# Editing a helical minibinder against a PIN domain nuclease

The target, a PIN domain nuclease from an Acidobacteriota bacterium: MTIVLLDTHIVLWWFQGAGKLSAKAKRLLRDSDVTVLVSAVSAWEIAIKYKAGKLDASSGLISRFQSSLEEEHFVELPITVAHAIRAGLLEGSHKDPFDRMLIAQARVESVPVVSTDPCFDAFKVTRIW

The starting design, an 80-residue minibinder: MSDVQREIERTFEEIEALIRELLARARSERDQREVKRYQAELARGILAFGEMRRSGRGDFEALLRAARELYAELQRELAQ

Modelled complex:
Amino acid sequence: MTIVLLDTHIVLWWFQGAGKLSAKAKRLLRDSDVTVLVSAVSAWEIAIKYKAGKLDASSGLISRFQSSLEEEHFVELPITVAHAIRAGLLEGSHKDPFDRMLIAQARVESVPVVSTDPCFDAFKVTRIW
Amino acid sequence: MSDVQREIERTFEEIEALIRELLARARSERDQREVKRYQAELARGILAFGEMRRSGRGDFEALLRAARELYAELQRELAQ
Repeated sequence: MTIVLLDTHIVLWWFQGAGKLSAKAKRLLRDSDVTVLVSAVSAWEIAIKYKAGKLDASSGLISRFQSSLEEEHFVELPITVAHAIRAGLLEGSHKDPFDRMLIAQARVESVPVVSTDPCFDAFKVTRIW
Repeated sequence: MSDVQREIERTFEEIEALIRELLARARSERDQREVKRYQAELARGILAFGEMRRSGRGDFEALLRAARELYAELQRELAQ
């Protein structure tokens, strides 16, 4: 069984019509032998961007976030104390705090991240795109 | 690692093997969605087990019972 963690942009693109996803990412997220994790940090980032007017209000994703994940059989990944401490201790003070949490979670749970952002490579997190 | 924890790991391995059998039989979109559902249930157990071991908190006996229930459900599914 393969378990992967999604970067926040991948979550958004999947639920908003998948057009920006690579062919590889689409195949991976559709693969019945792949389990997809969605972090609580992505829900937080999406909610912040929605409140700030930086996301299309028509997405509906915020109001139906958990049911949308359940429909896809995506697994919620909560933020634990271990995740939070690891994220706080990561080097590179200029990195986005949401990315830092995803990096920490991927390392604690030993899972690759689906993302276009090469920052994961620098933190020894396997990146799929 | 305790005896209960080793039994949890064995049970997860057995569940994964049954899920692979179910995937090999999958013919329809409905079958594939059922496989994804079982994968998600197993993954939640694996994540919970990892966190319980790291934190030193949680009820390993309850997790083992839940894992055995999932194993039994998969056996029934394969028997159809």

The binder lays its second helix across the target. At one end of the site, binder Lys36 and Gln39 hydrogen-bond to the target's stretch from Asp31 to Val34. In the middle, binder Ala43, Arg44 and Leu47 cover the target's strand residues Thr35, Leu37, Val75 and Leu77. At the far end, binder Arg54 forms a salt bridge with target Glu109. The binder's first helix adds Glu16, against target Met1, and Leu23, against target Asp33.

All structures here, and all verdicts on whether an edit strengthens, weakens or maintains binding, come from computation rather than experiment. Each mutant is made from and compared with the reference, meaning the best design so far, which is initially the starting design.

## Gly50Arg

Gly50Arg is predicted to leave binding about the same. The glycine, in the binder's second helix, has no lasting contact with the target, whereas arginine reaches out and hydrogen-bonds to the backbone of target Glu109. The bond brings no clear benefit, perhaps because immobilizing a long, flexible side chain offsets the gain. The reference keeps Gly50.

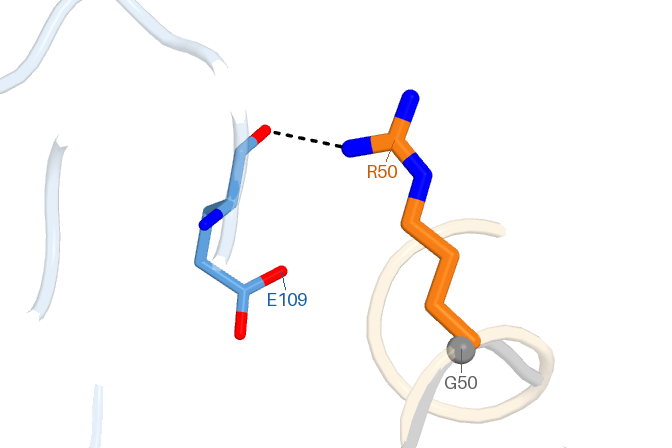
Gly50Arg beside target Glu109, with the old side chain in gray, the new one in orange and target residues in blue. Here and below, any dashes link polar atoms that lie close in one sampled model; the description keeps to bonds found in a majority of the models.

## Arg54Met

Arg54Met is expected to hurt binding and is set aside. The arginine rests against target Val108 while pairing its positive charge with target Glu109. Methionine keeps the Val108 contact and adds one with target Ala82, but it cannot form the salt bridge. The extra nonpolar contact seems a poor exchange for the charge pair.

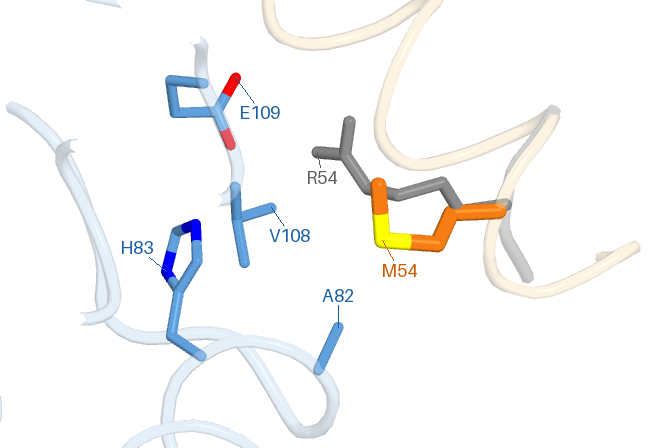
Arg54Met with target Ala82, His83, Val108 and Glu109.

## Arg54Leu

Arg54Leu is predicted to impair binding. Leucine also gives up the salt bridge, and it only grazes target Ala82 and Val108. Nearby, binder Leu47 loses contact with target Leu37. Since both hydrophobic replacements fall short, the charge is the likely reason to prefer Arg54, which stays.

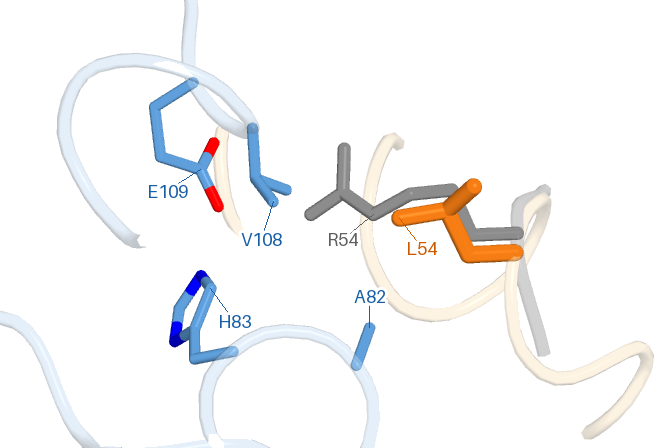
Arg54Leu with target Ala82, His83, Val108 and Glu109.

## Ala43Lys

Ala43Lys is expected to hurt binding severely. The alanine, midway along the second helix, touches only target Thr35. Lysine extends over target Ile3, Thr35, Leu37 and Val75, and binder Lys36 picks up target Phe74. However, binder Leu47 comes away from target Leu37 and Glu109, and binder Arg54 from target Val108.

The lysine probably places a charge on a largely nonpolar patch while its bulk disturbs the fit farther along the helix. Touching more residues does not by itself make a better design, and the edit is dropped.

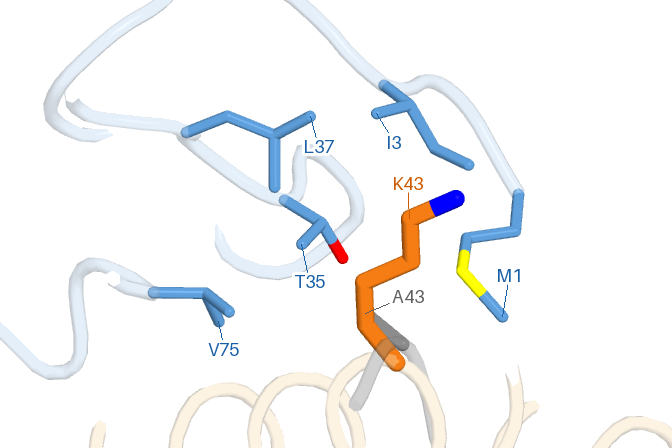
Ala43Lys with target Met1, Ile3, Thr35, Leu37 and Val75.

## Glu51Asp

With Glu51Asp, predicted binding is essentially unchanged. The shorter acid leans on target Thr80 as the glutamate does, so its length seems to matter little. Elsewhere, binder Gln39 gains a hydrogen bond to the backbone of target Ser32, with no evident net benefit. The reference is unaltered.

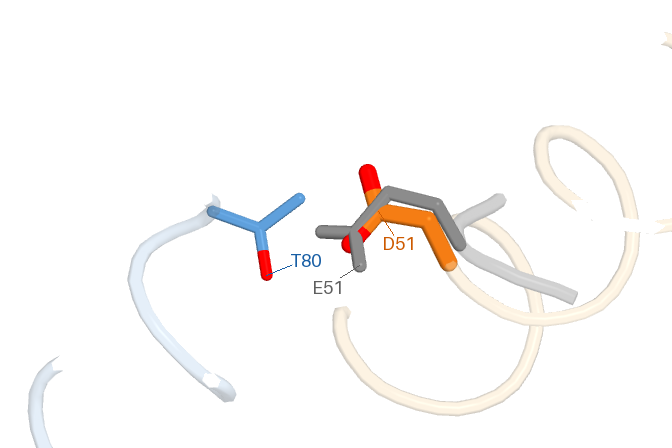
Glu51Asp beside target Thr80.

## Ala43Val

Ala43Val is predicted to improve binding. Valine keeps the alanine's contact with target Thr35 and also meets target Met1 and Ile3. Its compact, uncharged branch plausibly fills space that alanine leaves empty, without the disruption seen with lysine.

Binder Gln39 again bonds to the backbone of target Ser32. That bond accompanied no gain in Glu51Asp, so better nonpolar packing is the likelier explanation. This mutant becomes the reference.

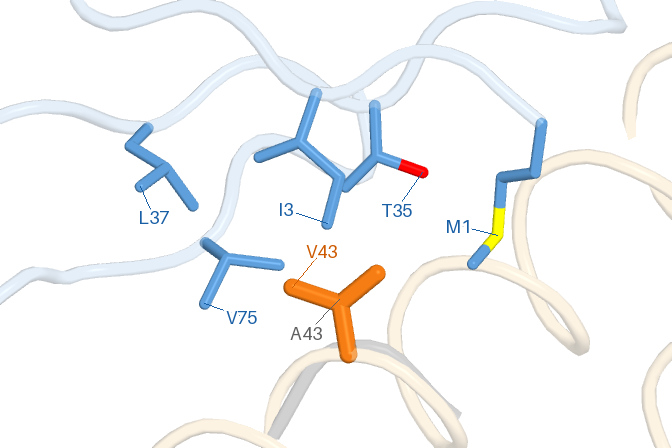
Ala43Val with target Met1, Ile3, Thr35, Leu37 and Val75.

## Ser2Thr

Ser2Thr is expected to be neutral. The position lies in a loop at the binder's N-terminus, where neither serine nor threonine engages the target. The added methyl group has nothing across the interface to act on, and it is not carried forward.

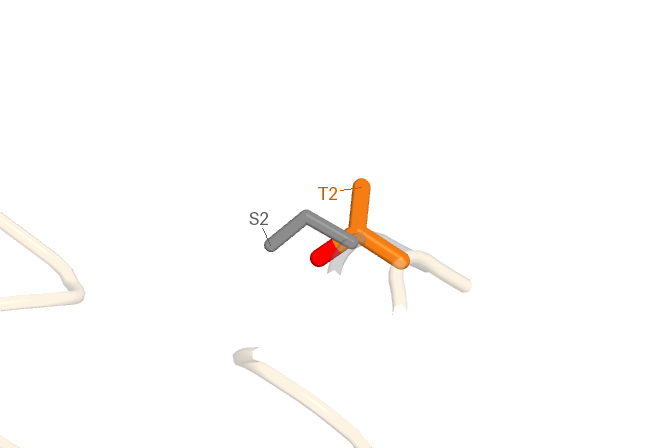
Ser2Thr, with no target residue close enough to be drawn.

## Glu51Ser

Glu51Ser makes little difference to predicted binding. Serine removes the negative charge and only brushes target Thr80, against which the glutamate rests. Together with the aspartate result, this suggests that neither the charge nor the contact contributes much. Glu51 remains.

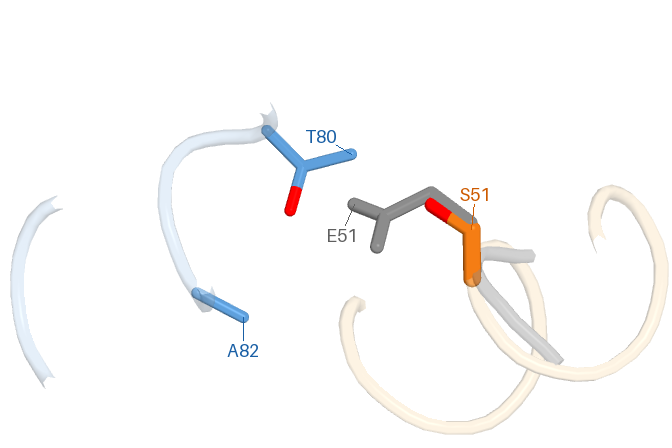
Glu51Ser with target Thr80 and Ala82.

## Arg33Leu

Arg33Leu is expected neither to help nor to hurt. Early in the binder's second helix, arginine and leucine alike make only glancing contact with target His73. Unlike Arg54, this arginine has no salt bridge with the target to lose, which may be why it tolerates the same substitution. The edit is not kept.

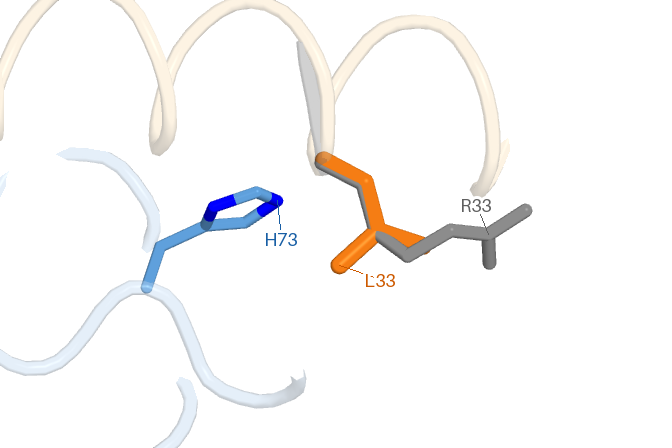
Arg33Leu beside target His73.

## Lys36His

Lys36His is predicted to impair binding. In the current reference, the lysine hydrogen-bonds to the backbone of target Leu29, Asp31 and Val34, and lies against target Ser32 and His73. Histidine still touches those last residues, but its hydrogen bonds go to the backbone and side chain of Ser32 instead. Binder Gln39 also loses its bond to target Asp33.

Lysine's charged tip, on a long flexible arm, is well suited to a cluster of backbone carbonyls. A shorter, mostly neutral ring probably cannot fill that role, so Lys36 stays.

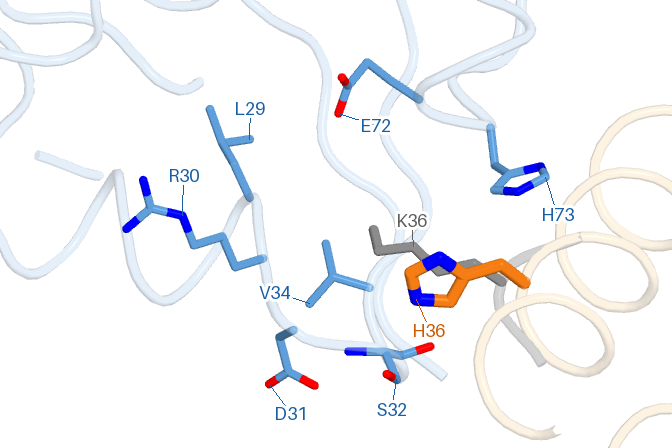
Lys36His with target Leu29, Arg30, Asp31, Ser32, Val34, Glu72 and His73.

## Glu51Asp with Val43 in place

Made on the reference that carries Val43, Glu51Asp again leaves predicted binding about level. Both acids sit against target Thr80. The position appears just as tolerant after the change at binder position 43, and the glutamate is retained.

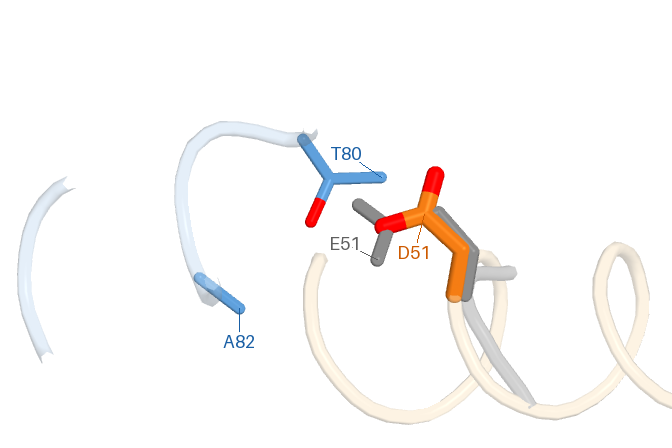
Glu51Asp with target Thr80 and Ala82.

## Gln39Val

Gln39Val is predicted to impair binding sharply and is discarded. The glutamine touches target Met1 and Asp33, and hydrogen-bonds to both Asp33 and the backbone of target Ser32. Valine retains only the Met1 contact. A new hydrogen bond from the backbone of binder Gln32 to target Ser32 does not make up the difference.

Valine suits the nonpolar patch one helical turn away, but here it faces a polar loop. Its inability to form side-chain hydrogen bonds is the likely problem.

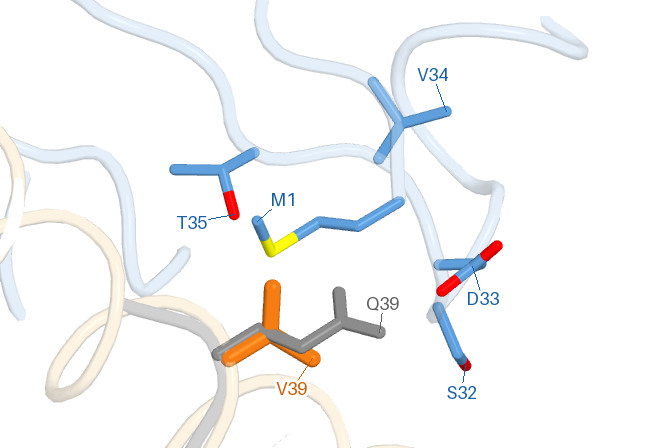
Gln39Val with target Met1, Ser32, Asp33, Val34 and Thr35.

## Val43Ile

Val43Ile is expected to hurt binding. Isoleucine meets target Met1, Ile3 and Thr35 just as valine does, so its extra carbon finds no new partner. Meanwhile, binder Leu47 loses contact with target Leu37. The contacts explain this only in part, but the alanine, valine, isoleucine and lysine results together suggest a space that valine already fills. Val43 is kept.

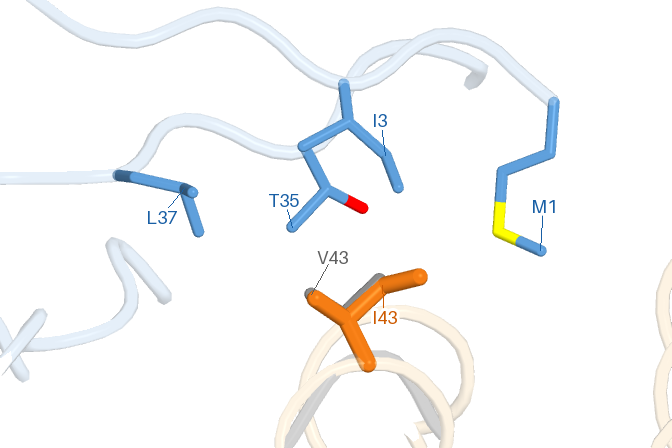
Val43Ile with target Met1, Ile3, Thr35 and Leu37.

## Gln39Asn

Gln39Asn is expected to help binding. Asparagine, a carbon shorter than glutamine, keeps the contact with target Met1 and the hydrogen bond to the backbone of target Ser32, but lets go of target Asp33. Binder Gln32 now hydrogen-bonds to Ser32, and binder Val35 settles against it. Binder Glu16 no longer packs against Met1.

The shorter amide may let this end of the helix sit more snugly on the target's loop. The result also refines the lesson of Gln39Val: the bond to Asp33 is dispensable, while an amide that reaches the Ser32 backbone appears valuable. This mutant, carrying Val43 and Asn39, becomes the reference.

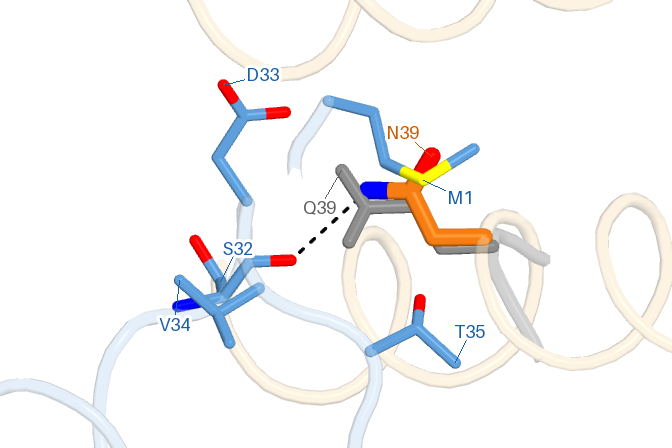
Gln39Asn with target Met1, Ser32, Asp33, Val34 and Thr35.

## Gln32Leu

Gln32Leu is predicted to preserve binding. Leucine still lies against target Ser32 but cannot make the glutamine's hydrogen bond to it. That bond therefore seems to be worth little, and is unlikely to account alone for the gain from Gln39Asn. The reference keeps Gln32.

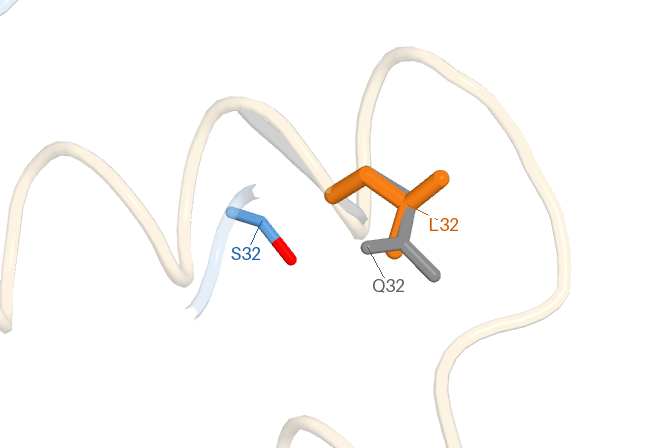
Gln32Leu beside target Ser32.

## Ile15Val

No real change in binding is expected from Ile15Val. The residue belongs to the binder's first helix and has no persistent contact with the target in either form. Trimming a carbon here appears harmless but offers nothing, so Ile15 stays.

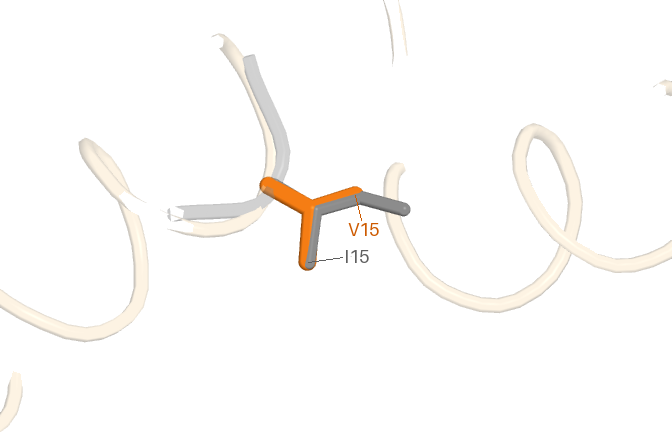
Ile15Val, with no target residue near enough to be drawn.

## Gln32Glu

Gln32Glu leaves predicted binding much as it is. Glutamate loses the hydrogen bond to target Ser32 and only skims that residue, while binder Glu16 regains its packing against target Met1. With amide, nonpolar and acidic side chains all faring similarly, binder position 32 looks permissive. The edit is not adopted.

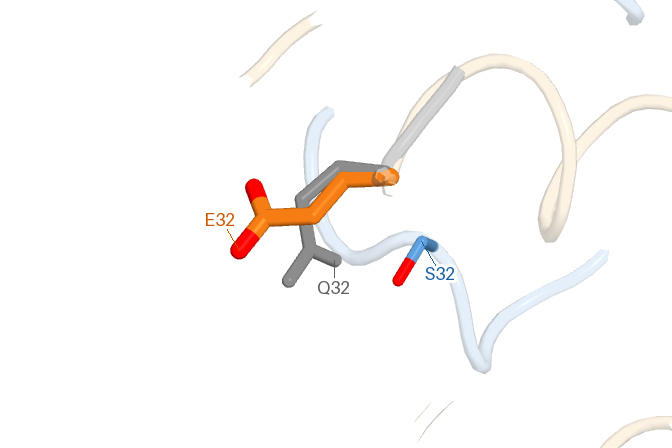
Gln32Glu beside target Ser32.

## Arg44Tyr

Arg44Tyr is expected to have little effect on binding. Tyrosine takes over the arginine's contact with target Val75 and adds a hydrogen bond to the backbone of target Glu76. Binder Val43 also comes to touch Val75. The contacts do not explain why these additions bring no gain, and the reference keeps Arg44.

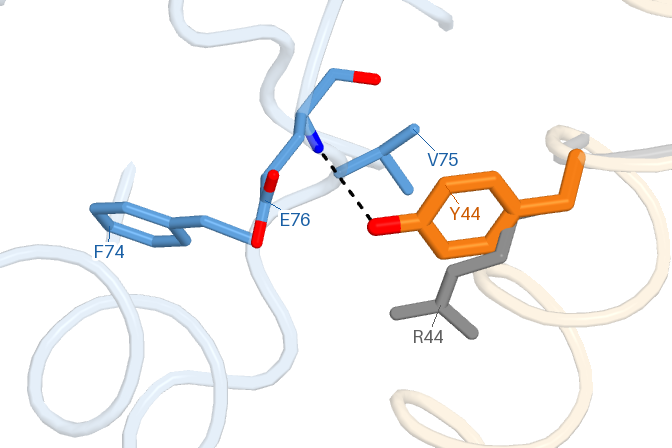
Arg44Tyr with target Phe74, Val75 and Glu76.

## Leu23Ala

Leu23Ala is predicted to be about neutral. The leucine reaches from the binder's first helix to target Asp33, and alanine makes no such contact. Target Met1 regains packing with binder Glu16 but loses it with binder Asn39. A hydrocarbon side chain against an aspartate probably contributes little to begin with. The reference does not change.

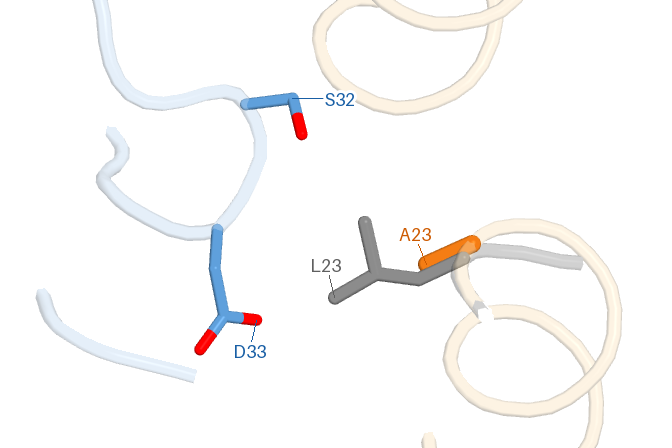
Leu23Ala with target Ser32 and Asp33.

## The resulting design

The best design overall carries Ala43Val and Gln39Asn: MSDVQREIERTFEEIEALIRELLARARSERDQREVKRYNAELVRGILAFGEMRRSGRGDFEALLRAARELYAELQRELAQ

It is predicted to bind far better than the starting design, and its interface is modelled with confidence.

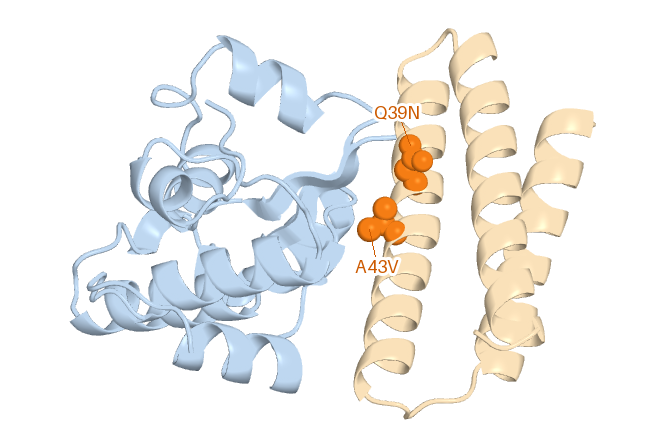
The final complex, with the target in pale blue, the binder in pale orange and the side chains that differ from the start as orange spheres.

## What this target wants from a binder

The predictions favor a helix with polar groups toward both ends of the site and a closely fitted nonpolar middle. At binder position 36 they favor lysine, which bonds to the backbone of target Leu29, Asp31 and Val34. At position 39 they favor an amide directed at the backbone of target Ser32, with asparagine ahead of glutamine. Position 43 does best with valine, small and hydrophobic, against target Met1, Ile3 and Thr35. At position 54, arginine is preferred, most likely for its salt bridge with target Glu109.

Binder Glu16, Val35, Arg37, Ala40, Leu42 and Leu47 also contact the target, but they were never varied, so their preferences are unknown. Binder positions 2, 15, 23, 32, 33, 44, 50 and 51 tolerate the substitutions tried without a predicted gain.

The predictions argue against histidine at position 36, valine at 39, side chains larger than valine at 43, especially charged lysine, and hydrophobic replacements at 54. Added contacts alone are a poor guide: what they favor is a side chain whose size and polarity match the patch of target it faces.